# Substitutions in a nanobody against a thioredoxin family protein

Target, an alphaproteobacterial thioredoxin family protein: MARKLTLGVLMLLTSFLANAAGAWAAELLMFDDPNCVWCRRWTAEIGPGYSRSPEGQQAPLRRIQIRDQSKAGVALARPINATPTFVLVEDGQEVGRIAGYAGKDFFYPMLEELLRKLPEPAPLPGPPLRSTMRLP

Starting nanobody (VHH): EVQLVESGGGLVQPGGSLRLSCTASGMIFRIIRMGWYRQAPGNQRELAATILSSGKPLYADSVKGRFTISRDKNTVYLQMNSLKPEDTAVYYCHLVHDTPYGIQDEYWGQGTQVTVSS

Folding the sequences together gives this model.
Amino acid sequence: MARKLTLGVLMLLTSFLANAAGAWAAELLMFDDPNCVWCRRWTAEIGPGYSRSPEGQQAPLRRIQIRDQSKAGVALARPINATPTFVLVEDGQEVGRIAGYAGKDFFYPMLEELLRKLPEPAPLPGPPLRSTMRLP
Amino acid sequence: EVQLVESGGGLVQPGGSLRLSCTASGMIFRIIRMGWYRQAPGNQRELAATILSSGKPLYADSVKGRFTISRDKNTVYLQMNSLKPEDTAVYYCHLVHDTPYGIQDEYWGQGTQVTVSS
């Protein structure tokens, strides 16, 4: 019988495919500037809790200074001309943006509207177990 | 292409009222939100009020209880009551719509001046 050395290579390849799908689901870009008053307010009011929020887990934050927007590595629909500006990105493509920060009552409701644009949440790394459960 | 046309700005005494309106026209898809930003001299532009796709209104703390936002189709209104000198600003209409091309686009009006004389 042929050796199963190719079996180990196939398992490694399937791992790469799964990681690629999960790693590029979404991220939230925050374009900021050191002298931006509303950026400092966002950082104080939202920043400490964002990574623990459901929205932050779905779209992890990446900060970019506005002068460095050409180095963001994403396809922006238009230039960023004000701070803060938040851009939701999926697979390197802009999905939409939030202009400014008006306080914590505004941020999460607007972000939730953007997140509804995403075709599927990140947690679809394999086939649903429900569809294969045919137990009597 | 979407155009936003604002009206209703002007000069008013403290305690007075104004009603802003903004009508969107052009190639409009599903509106996600419409709202009003304002910019006072020397300040950054800030959100004053917006109405979400659910119909839920959101207000900045500085205008809660005094301003009321509403939307009828492609027109958004801002009823501004109990106006204060600190409400003096250019008010910009803002629209976000969901395009069939996988992106939400945004548009801005040219602005309407509101002046509350002290």

The site spans a helical face of the target (Phe106, Pro109, Met110, Glu113, Leu114, Lys117), a neighbouring strand (Glu94 to Ala99) and loops including Arg78. The nanobody's CDR1 and CDR2 meet the helix, CDR3 runs along the strand, and framework residues also make contact. Numbering is sequential along each chain, not by an antibody scheme.

All structures and outcomes here are computed predictions, and none is a laboratory measurement.

## Gln104Ser

This mutant is expected to be a much weaker binder than the starting design. In CDR3, Gln104 pairs its backbone with target Val95 and packs against target Leu114 and Lys117. Serine keeps the backbone hydrogen bond and the Lys117 contact but loses Leu114, suggesting that side-chain length matters.

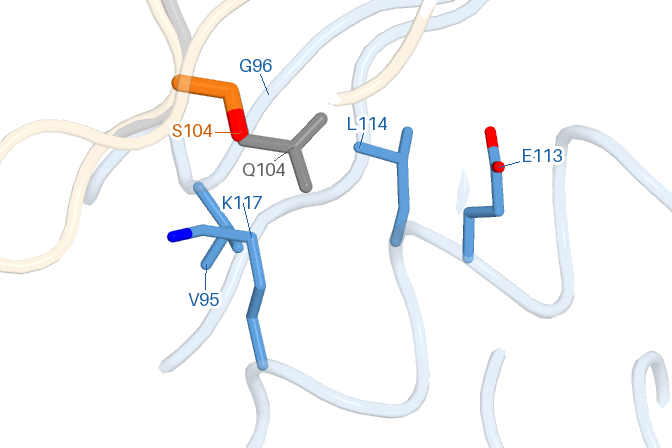
Gln104Ser near target Val95, Leu114 and Lys117, with the old side chain gray, the new one orange and target residues blue. In every panel, a dashed line is a polar contact in that particular model; the discussion ignores those that don't recur across predictions.

## Asp105Ser

The prediction is a weaker binder than the starting design. Neutral serine cannot replace the salt bridge from this CDR3 aspartate to target Arg78. Contacts also rearrange elsewhere, with binder Arg33 and Tyr37 losing hydrogen bonds to the target strand.

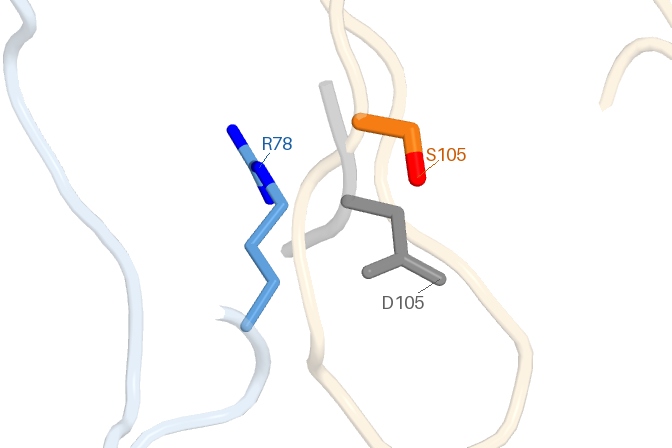
Asp105Ser beside target Arg78.

## Ile32Ser/Ser53Ala/Thr99Ser/Glu106Ser

Together these substitutions are expected to weaken binding greatly. Binder positions 32 and 53 lose their packing and hydrogen bonds, respectively, with target Glu113. Ser106 gives up the glutamate's salt bridge to target Arg78 and its packing on Arg97, while binder Thr99 had little contact to lose. No single loss can be assigned the effect.

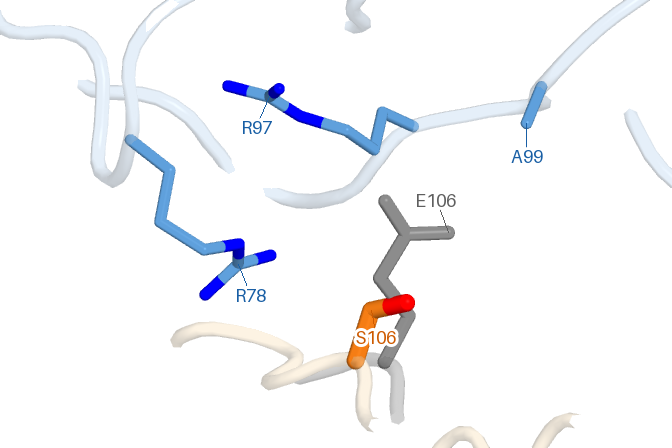
Glu106Ser with target Arg78, Arg97 and Ala99.

## Leu58Gly

A much weaker binder is expected, and the starting design remains the running best. Leu58 in CDR2 covers target Phe106 and Pro109, whereas glycine only grazes Phe106. Binder Ser53 also loses its hydrogen bonds to target Glu113, so the leucine may help seat the whole loop.

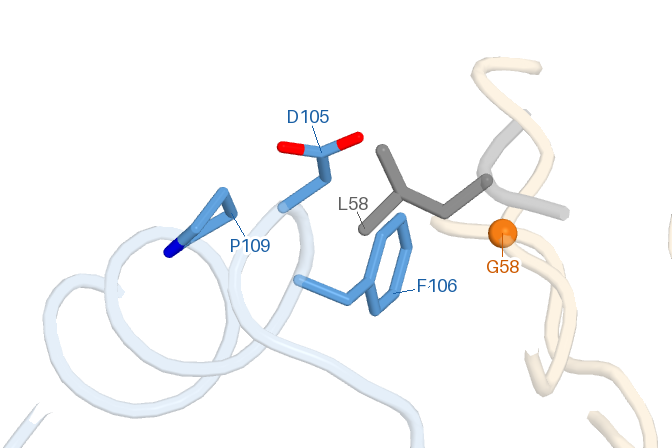
Leu58Gly with target Asp105, Phe106 and Pro109.

## Leu52Trp/Ser53Gly/Tyr59Phe/Gly102Arg

This mutant is expected to be a stronger binder and becomes the running best. In CDR2, Trp52 extends the leucine's contact with target Glu113 across Pro109 and Met110, a nonpolar patch suited to a broad ring. In CDR3, Arg102 adds a salt bridge to target Glu90. Gly53 gives up the hydrogen bonds to target Glu113, and binder position 59 stays marginal. The new packing and charge pair plausibly outweigh the losses, but neither is tested alone.

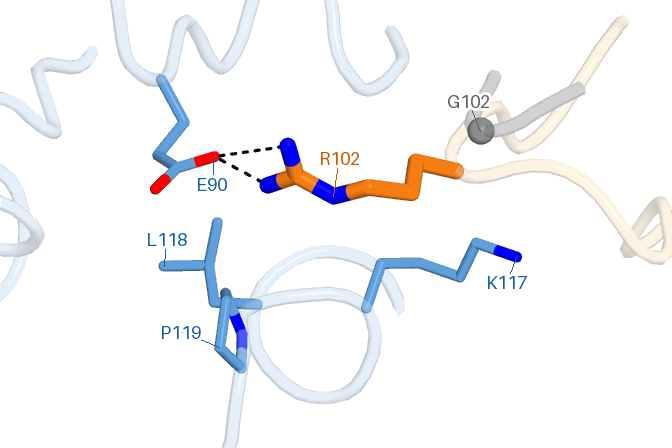
Gly102Arg with target Glu90, Lys117, Leu118 and Pro119.

## Arg33Val

Relative to the new running best, binding is predicted to be far weaker. Arg33 in CDR1 packs on target Met110 and forms a salt bridge with Glu113. Valine has neither the reach nor the charge, and the mutant has no reliably placed complex.

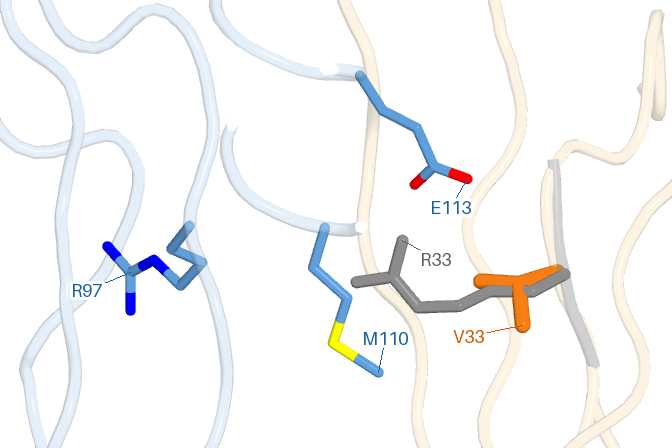
Arg33Val laid onto the earlier design's pose, with target Arg97, Met110 and Glu113.

## Asp105Glu

This substitution is expected to give a much weaker binder. Although it keeps the charge, the longer glutamate loses the salt bridge to target Arg78. Framework contacts with target Cys36, Val37 and Trp38 also disappear, while binder Arg30 gains a salt bridge to target Glu113. Together with the serine result, this suggests that the position needs both the charge and the length of aspartate.

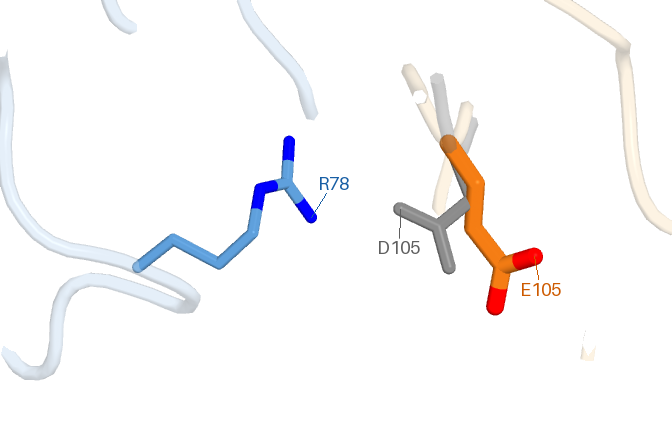
Asp105Glu beside target Arg78.

## Leu58Asn

The mutant is expected to bind far more weakly. A polar amide replaces the leucine resting on target Phe106, and no dependable binding pose emerges. As with glycine, the likely cause is lost hydrophobic cover over the aromatic ring.

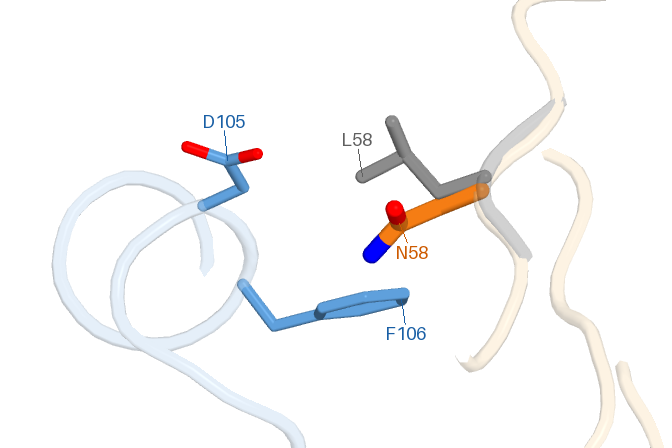
Leu58Asn laid onto the earlier design's pose, with target Asp105 and Phe106.

## Arg33Lys/Thr50Ile/Thr99Leu/Tyr101Arg

Predicted binding falls sharply for this combination. It alters Arg33, the packing of Thr50 on target Phe106, and Thr99, which now makes a backbone-mediated hydrogen bond with target Lys117. Binder Tyr101 has no persistent contact. The mutant's placement is uncertain, and these joint changes do not show whether lysine alone could replace Arg33.

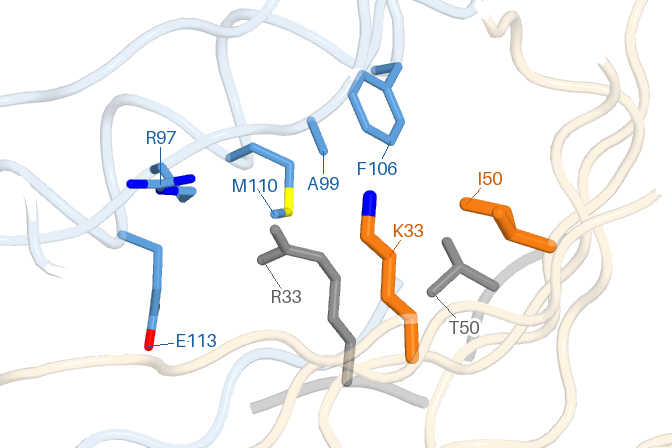
Arg33Lys/Thr50Ile with target Arg97, Phe106, Met110 and Glu113.

## Asp98Ala/Tyr101Ile/Arg102Asn/Glu106Ile

The expected result is a much weaker binder. These CDR3 substitutions remove the charges that pair Asp98 with target Lys117 and Arg102 with target Glu90, and replace the glutamate lying against target Arg97. Lost charge complementarity is a plausible cause, though the complex is too uncertain to trace new contacts.

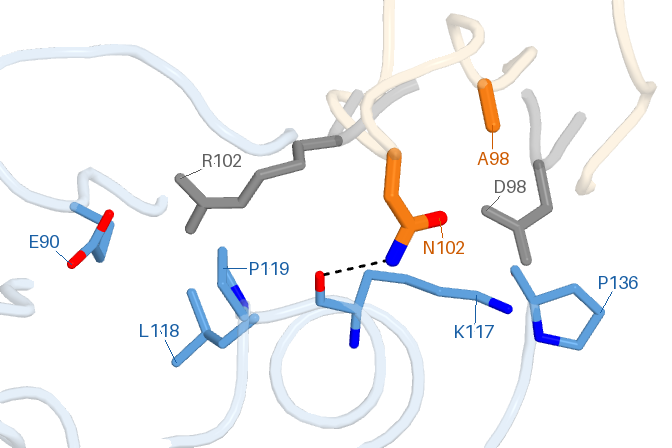
Arg102Asn and Asp98Ala with target Glu90, Lys117, Leu118 and Pro119.

## Ile103Gln

This mutant is expected to bind about as well as the running best, which is retained. Ile103 in CDR3 only brushes the target. Glutamine adds a hydrogen bond to the backbone of target Glu94 and packs on Val95, but binder Asp105 loses its salt bridge to target Arg78. The gains and the loss may cancel.

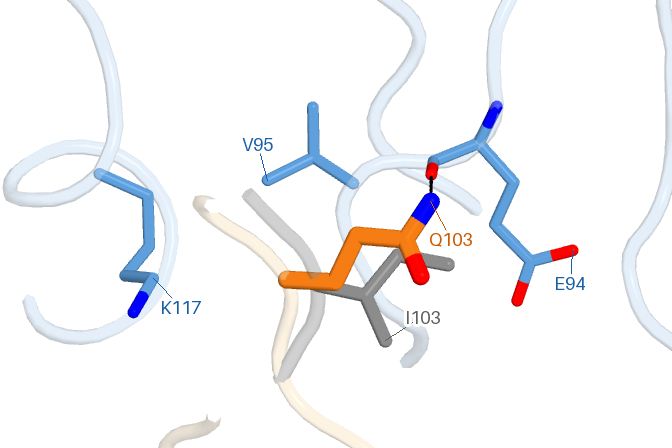
Ile103Gln with target Glu94, Val95 and Lys117.

## Arg33Tyr

Tyrosine here is expected to make a far weaker binder, and the model cannot place it with confidence. Since both a small nonpolar residue and a large aromatic one fare poorly, arginine's flexible reach over target Met110 and its charge near Glu113 probably matter more than bulk.

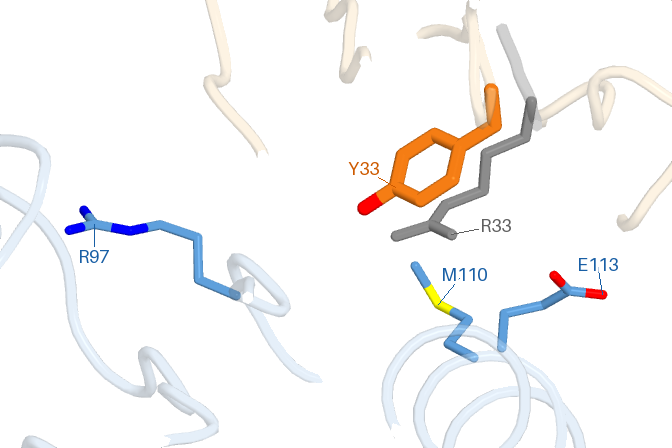
Arg33Tyr with target Arg97, Met110 and Glu113.

## Phe59Leu/Asp98Pro/Tyr101Asn/Arg102Thr

Much weaker binding is predicted, with no trustworthy pose. Binder Phe59 and Tyr101 contribute little direct contact, but replacing Asp98 and Arg102 again removes the partners of target Lys117 and Glu90. Proline may also distort CDR3, and the effects cannot be separated.

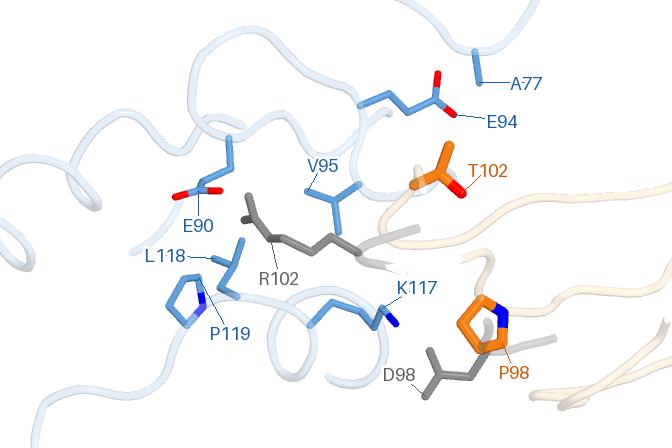
Arg102Thr and Asp98Pro laid onto the earlier design's pose, with target Glu90, Glu94, Val95 and Lys117.

## Ile103Leu

The mutant is expected to be a stronger binder and is carried forward as the running best. Where isoleucine makes only glancing contact, leucine packs against target Ala77, Glu94 and Val95. The two residues are isomers, so the gain probably comes from shape: leucine branches farther from the backbone and appears to reach this surface better.

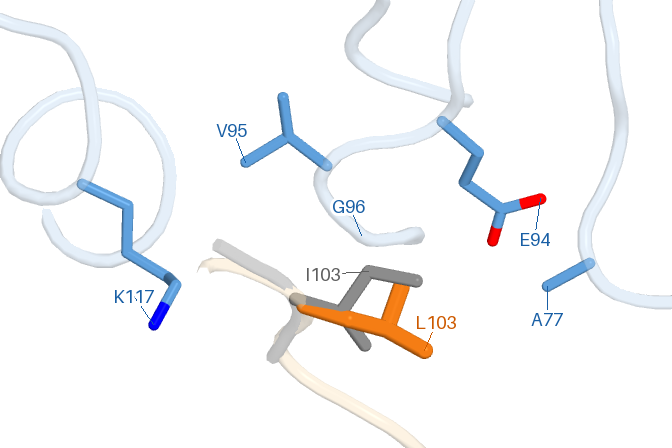
Ile103Leu with target Ala77, Glu94 and Val95.

## Ile32Ser/Leu58Ala/Asp98Glu/Leu103Asp

These substitutions are expected to leave a much weaker binder than the running best. Asp103 loses the leucine's packing, perhaps repelled by target Glu94, and Glu98 does not keep the salt bridge to target Lys117. Ala58 retains contact with target Phe106 but not Asp105, while Ser32 trades packing on target Glu113 for a hydrogen bond. The nanobody shifts, gaining salt bridges to target Arg41 and Arg78 but losing framework contacts around Trp38.

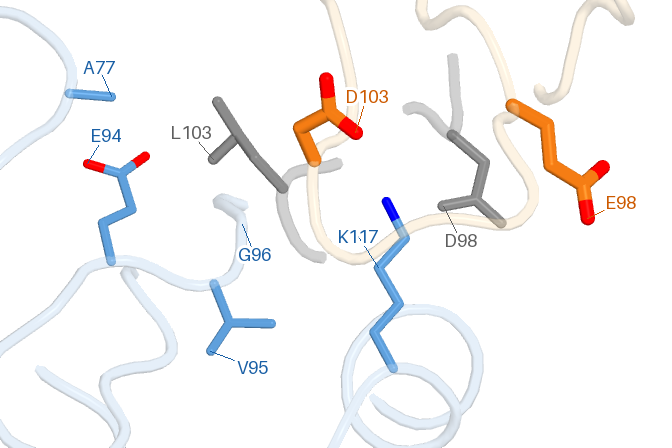
Leu103Asp and Asp98Glu with target Ala77, Glu94, Val95 and Lys117.

## The resulting design

The best design overall carries Leu52Trp/Ser53Gly/Tyr59Phe/Gly102Arg/Ile103Leu. It has a confidently modelled interface and is expected to be a much stronger binder than the starting nanobody.

Final sequence: EVQLVESGGGLVQPGGSLRLSCTASGMIFRIIRMGWYRQAPGNQRELAATIWGSGKPLFADSVKGRFTISRDKNTVYLQMNSLKPEDTAVYYCHLVHDTPYRLQDEYWGQGTQVTVSS

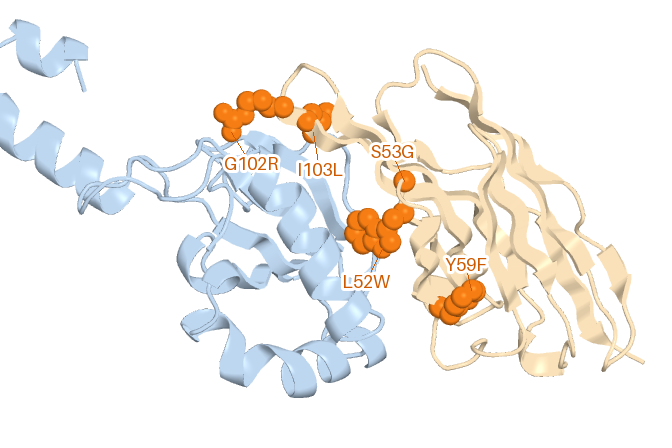
The whole final complex, with the target pale blue, the binder pale orange and side chains that differ from the start as orange spheres.

## What the target wants from a binder

Along the target helix, the predictions favor hydrophobic cover: binder Leu58 on Phe106 and, within a combined change, Trp52 on Pro109 and Met110. They also favor arginine at binder position 33, although its salt bridge to target Glu113 is absent from the final model. The hydrogen bonds of binder Ser53 appear dispensable when other contacts are gained.

Along the strand, they favor Leu103 against target Ala77, Glu94 and Val95, and Gln104 reaching target Leu114. Around these sit complementary charges, with binder Asp105 facing Arg78, Asp98 facing Lys117 and Arg102 facing Glu90, though the last two are only changed in combinations. Framework residues Tyr37, Gln44, Glu46, Leu47 and Trp108 complete the interface but are never varied.

The predictions disfavor glycine or asparagine at binder position 58, valine or tyrosine at 33, shortening Gln104, neutralizing or lengthening Asp105, and stripping several charges from CDR3 at once.